The starting design was a helical minibinder of 92 residues, set against a tetratricopeptide repeat protein from Pseudoalteromonas.

Starting design: SFMREARRVAREPPERAPEAWQRLVRVAARELERASRDPGARPAIRRRARQLLDELEELKRRNGRDEAWPERPEVRRRLPSIFVRLLVLLAA

Target, possibly one domain of the full protein: MNDLGYALLGEEKNAAAIAAFELNVGAFPGSANGLDSLAEALIADNQLKRAKAILKQAMLLDPNLESAKKQLASLETPVSTKNSL

Predicted structure:
Amino acid sequence: MNDLGYALLGEEKNAAAIAAFELNVGAFPGSANGLDSLAEALIADNQLKRAKAILKQAMLLDPNLESAKKQLASLETPVSTKNSL
Amino acid sequence: SFMREARRVAREPPERAPEAWQRLVRVAARELERASRDPGARPAIRRRARQLLDELEELKRRNGRDEAWPERPEVRRRLPSIFVRLLVLLAA
């Protein structure tokens, strides 16, 4: 199942990939790995606000999910923000 | 469209919104029926659509006696995969 979502991302069909991962999350809302995959697709589609929210949900379900932790940290402290002032 | 409806339905799990998931099955069946008969589509696409429709209808026949049928374990395992395969077919 996740393989098809990642294949869609590899073909740059982000909306379809997001829908695929959303369906999996809808069927298995307690899956932190499912939420992590959805966030990855949202980041690829530049939907960063949604991705942050989804990653926070993933961390609530599994505080030890390293991939979600790293992605969330990257979104909250962008490396290139030194010129934002 | 099926993709738009799928995204609306996926906001809640089947045990909290079984009617919404049942509706998505009906939308999916309609889309698969159309794709299986589309003379403008490649024969392989029509065959894949027929195969998915048959699989969806079998899953419903085996499990679909009441409004809670999307919650059944077999359905929870297989239905998302059928829907994702429909998304892939539509994206082709």

All structures and outcomes here were computed rather than measured, so any effect on binding may be mistaken.

The binder lay with its first and fourth helices against a largely nonpolar surface, formed by the target's Leu4, Leu8, Ala19, Ala20, Leu23 and Ala27. Trp21 reached in from the binder's second helix, joining Ala6, Ala10 and Phe83 around the target's Leu23. Among the polar contacts was a salt bridge between the binder's Arg7 and the target's Glu22. In each round, a script mutated the working design, meaning the best design up to that point.

## Round 1: Val88→Ile

Val88, in the binder's fourth helix, rested against the target's Leu4 and Leu8. With isoleucine there, the design was predicted to bind more weakly. It could not be placed reliably on the target, so its contacts were unknown. The space beside those leucines may have been too tight for an extra carbon.

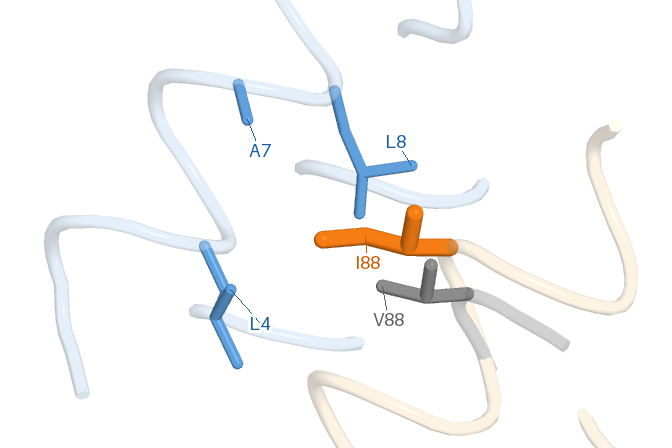
Val88→Ile near the target's Leu4, Ala7 and Leu8, with the old side chain in gray, the new one in orange and target residues in blue. Dashes in these pictures mark polar contacts in a single prediction; the discussion ignores those that don't recur across predictions.

## Round 2: Ala10→Val

Valine replaced Ala10, which sat in the first helix against the target's Glu22 and Leu23. Computed binding went down, and no dependable arrangement of the complex emerged. Alanine lets helices approach closely, and a branched side chain may have held them apart.

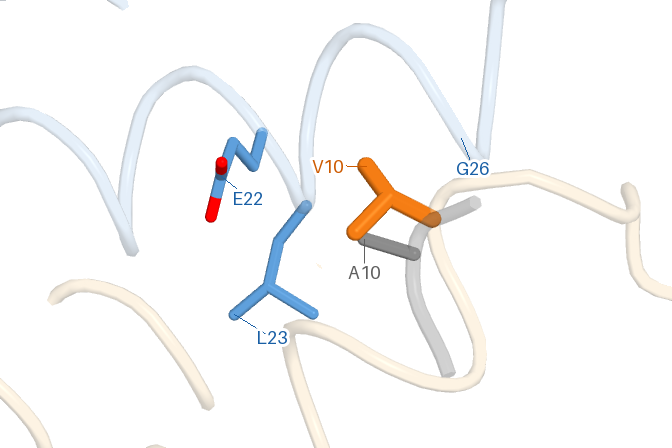
Ala10→Val beside the target's Glu22, Leu23 and Gly26.

## Round 3: Ala10→Val and Ala91→Ser

The same valine was paired with serine at Ala91, a fourth-helix residue whose backbone hydrogen-bonded to the target's Lys13. The pair came out behind in the prediction, with its placement uncertain. The valine had already been unfavorable alone, so little could be inferred about the serine.

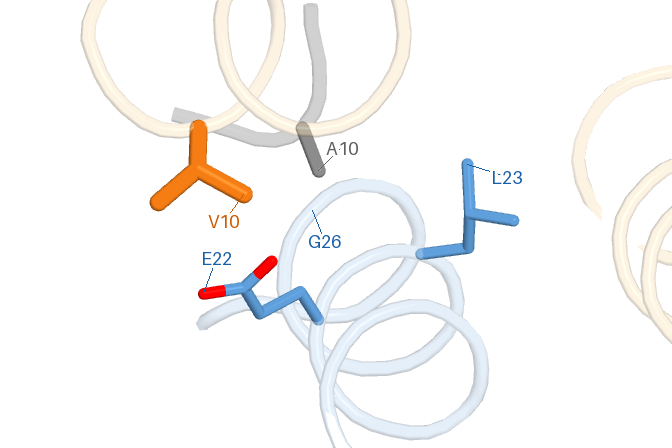
Ala10→Val near the target's Glu22, Leu23 and Gly26, with the variant laid onto the working design's pose.

## Round 4: Leu87→Met

Leu87, in the fourth helix, covered the target's Ala19 and Ala20. Changing it to methionine reduced predicted binding and left no trustworthy picture of the interface. Both residues are hydrophobic, but compact leucine perhaps suited this shallow patch better than a longer, more flexible chain.

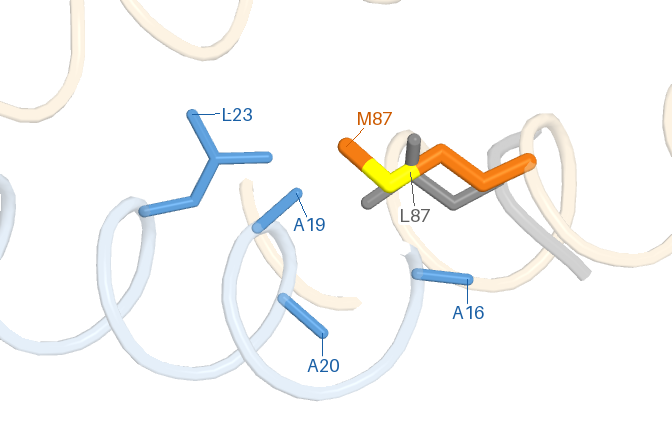
Leu87→Met with the target's Ala16, Ala19, Ala20 and Leu23.

## Round 5: Glu12→Gln and Ser81→Lys

The binder's loop residue Glu12 grazed the target's Gly26, while Ser81 in the fourth helix just reached the target's Met1. Glutamine and lysine together made the binder more positive, and it was predicted to bind more weakly. Its position on the target was unresolved, and such marginal contacts did not explain the loss.

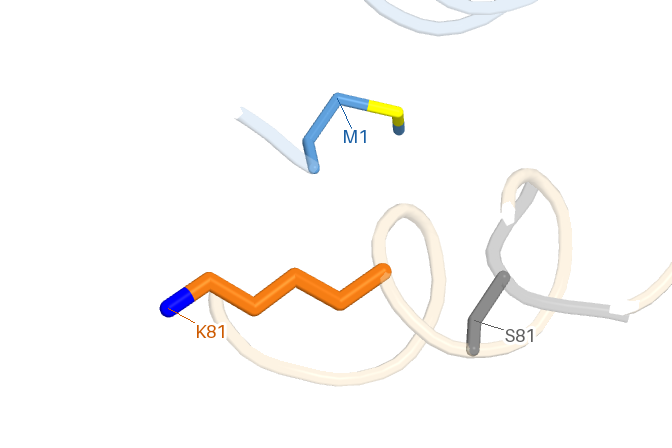
Ser81→Lys beside the target's Met1.

## Round 6: Met3→Glu and Pro80→Arg

Met3, in the first helix, lay across the target's Ala15, Ala16 and Ala19, and Pro80, in the fourth, touched the target's Ala27. With glutamate and arginine in their respective places, computed binding went down. No reliable contacts could be read. A charge near nonpolar surface may have been costly, though this round could not show which mutation mattered.

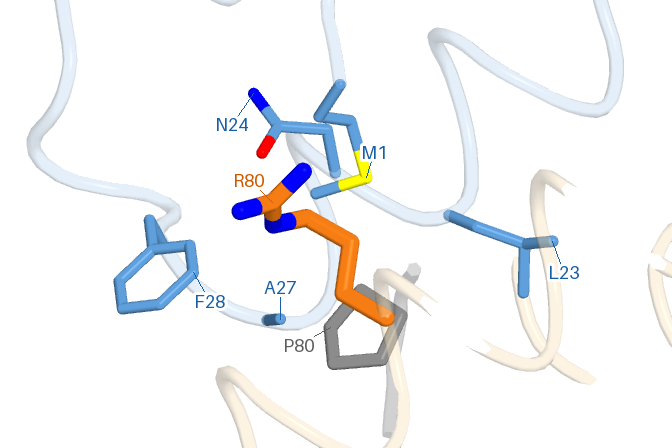
Pro80→Arg, overlaid on the working design's pose, near the target's Met1, Leu23, Asn24, Ala27 and Phe28.

## Round 7: Arg76→Leu and Ser81→Phe

Arg76, in the fourth helix, hydrogen-bonded to the backbone of the target's Ala27 and leaned on the neighboring Phe28. It became leucine, while the binder's peripheral Ser81 became phenylalanine. This variant came out behind in the prediction and had no well-defined binding position. Leucine's side chain cannot donate a hydrogen bond, a plausible cost, although the phenylalanine could also have contributed.

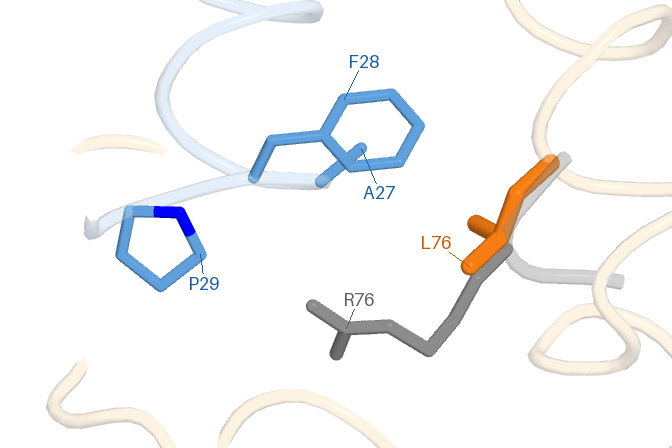
Arg76→Leu with the target's Ala27, Phe28 and Pro29.

## Round 8: Val84→Gly

Glycine removed the side chain of Val84, which extended from the fourth helix to the target's Leu4 and Ala20. Predicted binding was reduced, and the modelled complex was too uncertain to interpret. The mutation probably gave up hydrophobic packing and may also have loosened the helix.

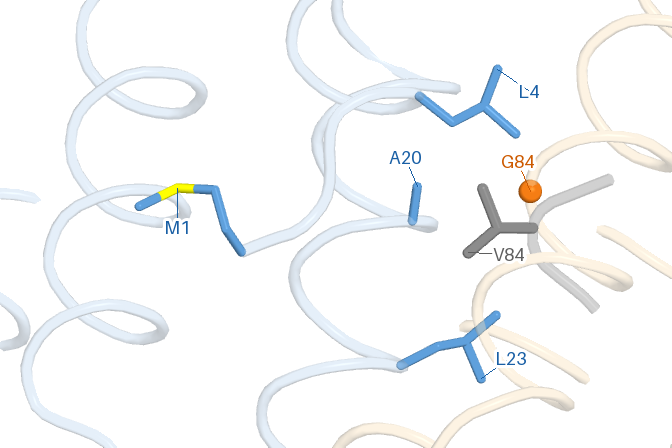
Val84→Gly facing the target's Met1, Leu4, Ala20 and Leu23.

## Round 9: Leu24→Ile and Phe83→Tyr

Both binder positions faced the target's Leu23: Leu24 brushed it from the second helix, and Phe83 pressed on it from the fourth. The variant carrying isoleucine and tyrosine was predicted to bind more weakly, with no clear placement. Burying tyrosine's hydroxyl against a leucine could have been unfavorable, or isoleucine could have disturbed the binder's own packing.

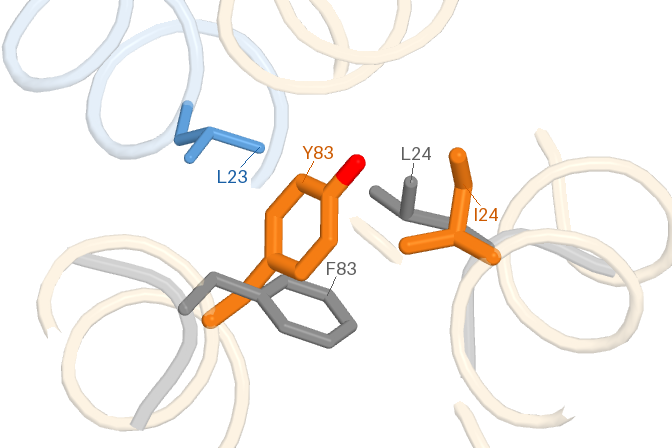
Phe83→Tyr and Leu24→Ile by the target's Leu23, with the variant superimposed on the working design's pose.

## Round 10: Met3→Trp

Tryptophan took the place of the binder's Met3, over the target's Ala15, Ala16 and Ala19. Computed binding fell. Where the variant sat remained uncertain, but a large, rigid ring may have been hard to accommodate so close to the target's helix.

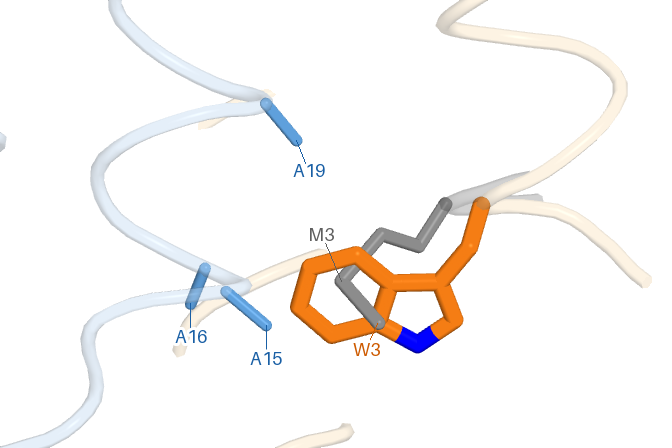
Met3→Trp beside the target's Ala15, Ala16 and Ala19.

## Round 11: Glu12→Thr

The binder's Glu12, only just in reach of the target's Gly26, was changed to threonine. The design came out behind in the prediction and yielded no usable contacts to explain why. Both this round and round 5 removed the loop's negative charge, hinting that it had some role.

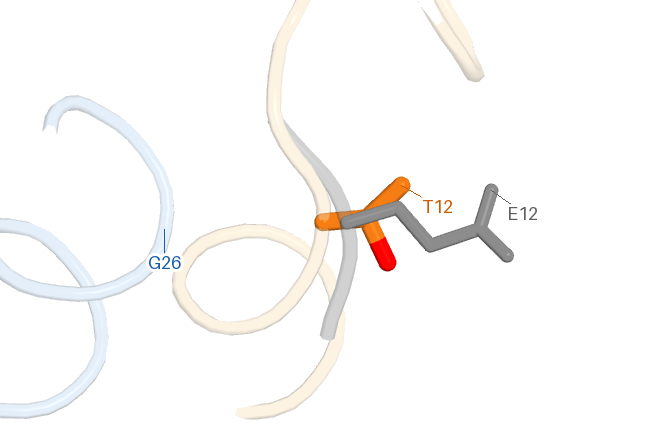
Glu12→Thr near the target's Gly26, with the variant laid onto the working design's pose.

## Round 12: Met3→Glu and Pro80→Val

Glutamate again replaced the binder's Met3 over the target's Ala15, Ala16 and Ala19, while valine replaced Pro80, which had touched the target's Ala27. Predicted binding was greatly improved, and this variant succeeded the starting sequence as the working design.

Glu3 kept contact only with the target's Ala15. Val80 settled against the target's Leu23 and Asn24, and the binder's Arg76 gained packing against the target's Ala27. Valine plausibly extended the hydrophobic cluster around that leucine, and unlike proline it has a backbone NH available for helical hydrogen bonding. Since round 6 also carried Glu3, valine was clearly preferred to arginine at position 80. Neither mutation was tried alone, however, so the gain over the start belonged to the pair.

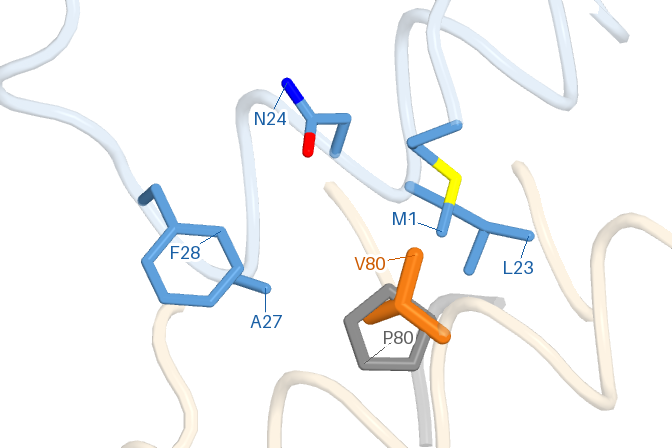
Pro80→Val with the target's Met1, Leu23, Asn24, Ala27 and Phe28.

## Round 13: Arg7→Tyr

Arg7, in the first helix, lay along the target's Ala19 and Glu22 and formed a salt bridge with the latter, while also sitting near the like charge of the target's Arg50. With tyrosine there, the design was predicted to bind far more weakly. It could not be positioned with confidence. Losing the salt bridge was a likely cause, perhaps compounded by the ring's bulk.

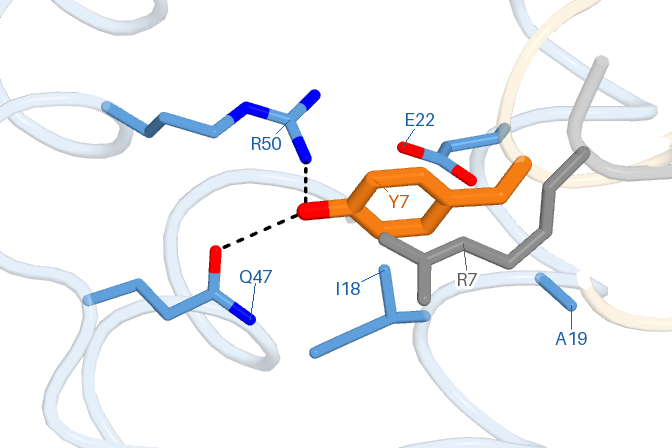
Arg7→Tyr near the target's Ile18, Ala19, Glu22, Gln47 and Arg50.

## Round 14: Arg7→Leu

The same arginine, partner to the target's Glu22, was next replaced by leucine. Computed binding went down sharply. Leu7 touched the target's Ile18 and Ala19, and the binder's Glu3 gained a hydrogen bond to the backbone of the target's Ala16, but the salt bridge was gone. Together, the two uncharged replacements suggested that this charge pair outweighed any repulsion from the target's Arg50, and the working design kept Arg7.

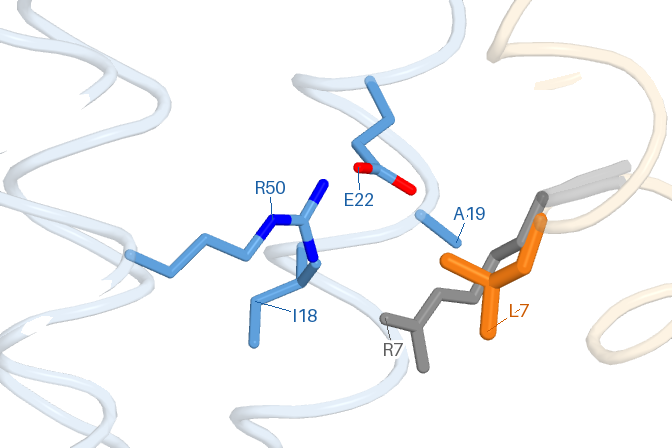
Arg7→Leu near the target's Ile18, Ala19, Glu22 and Arg50.

## Round 15: Arg76→Lys

The binder's Arg76 rested on the target's Ala27 and Phe28 and hydrogen-bonded to the backbone of the former. With lysine substituted, the variant was predicted to bind more tightly and became the working design. Lys76 made the same contacts, so these did not explain the gain. Lysine retains the charge and hydrogen-bond donor that leucine lacked in round 7, and its smaller tip may have fitted this target loop more easily than arginine's.

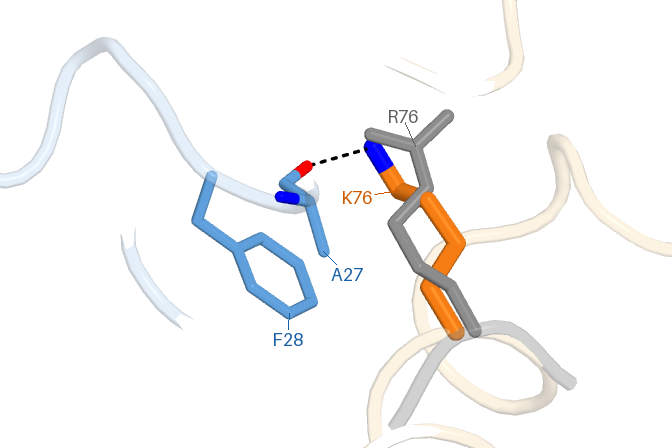
Arg76→Lys beside the target's Ala27 and Phe28.

## Round 16: Ala91→Gly

Ala91, near the end of the fourth helix, both touched the target's Lys13 and hydrogen-bonded to it through the binder's backbone. Glycine there reduced predicted binding, so alanine stayed. Gly91 kept the hydrogen bond but lost the packing, while the binder's Arg85 gained contact with the target's Leu4. Alanine's methyl group probably helped by meeting the lysine or steadying the helix.

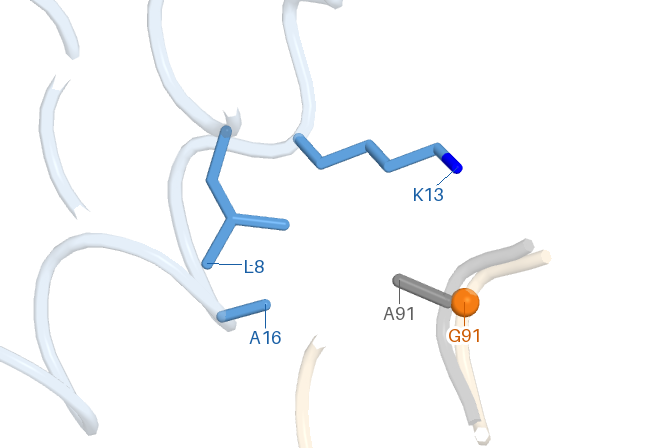
Ala91→Gly with the target's Leu8, Lys13 and Ala16.

## The design and its interface

The best design came from round 15. It carried Met3→Glu, Arg76→Lys and Pro80→Val, had a confidently modelled interface, and was predicted to bind far more tightly than the start.

Final design: SFEREARRVAREPPERAPEAWQRLVRVAARELERASRDPGARPAIRRRARQLLDELEELKRRNGRDEAWPERPEVKRRLVSIFVRLLVLLAA

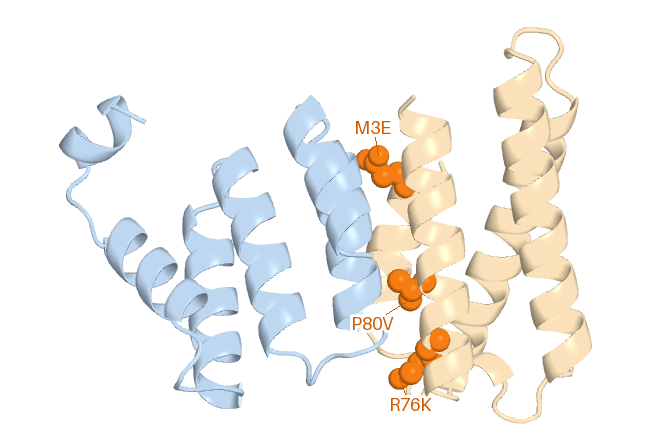
The whole final complex, with the target in pale blue, the binder in pale orange and the side chains that differ from the start as orange spheres.

The predictions favored a closely fitted nonpolar face. The binder's Ala6, Ala10, Trp21, Val80 and Phe83 surrounded the target's Leu23, although Ala6 and Trp21 were never varied. Val84, Leu87 and Val88 continued that face over the target's Leu4, Leu8, Ala19 and Ala20. At the edges, the predictions favored arginine at binder position 7 for the target's Glu22, lysine at 76 for the backbone of the target's Ala27, and alanine at 91 beside the target's Lys13. Glutamate at 3 was favored in combination with valine at 80.

The changes to avoid, on these predictions, were extra bulk at binder positions 3, 10 and 88, methionine at 87, glycine at 84 or 91, arginine at 80 and threonine at 12. Above all, they favored keeping the salt bridge at position 7 over exchanging it for hydrophobic contact.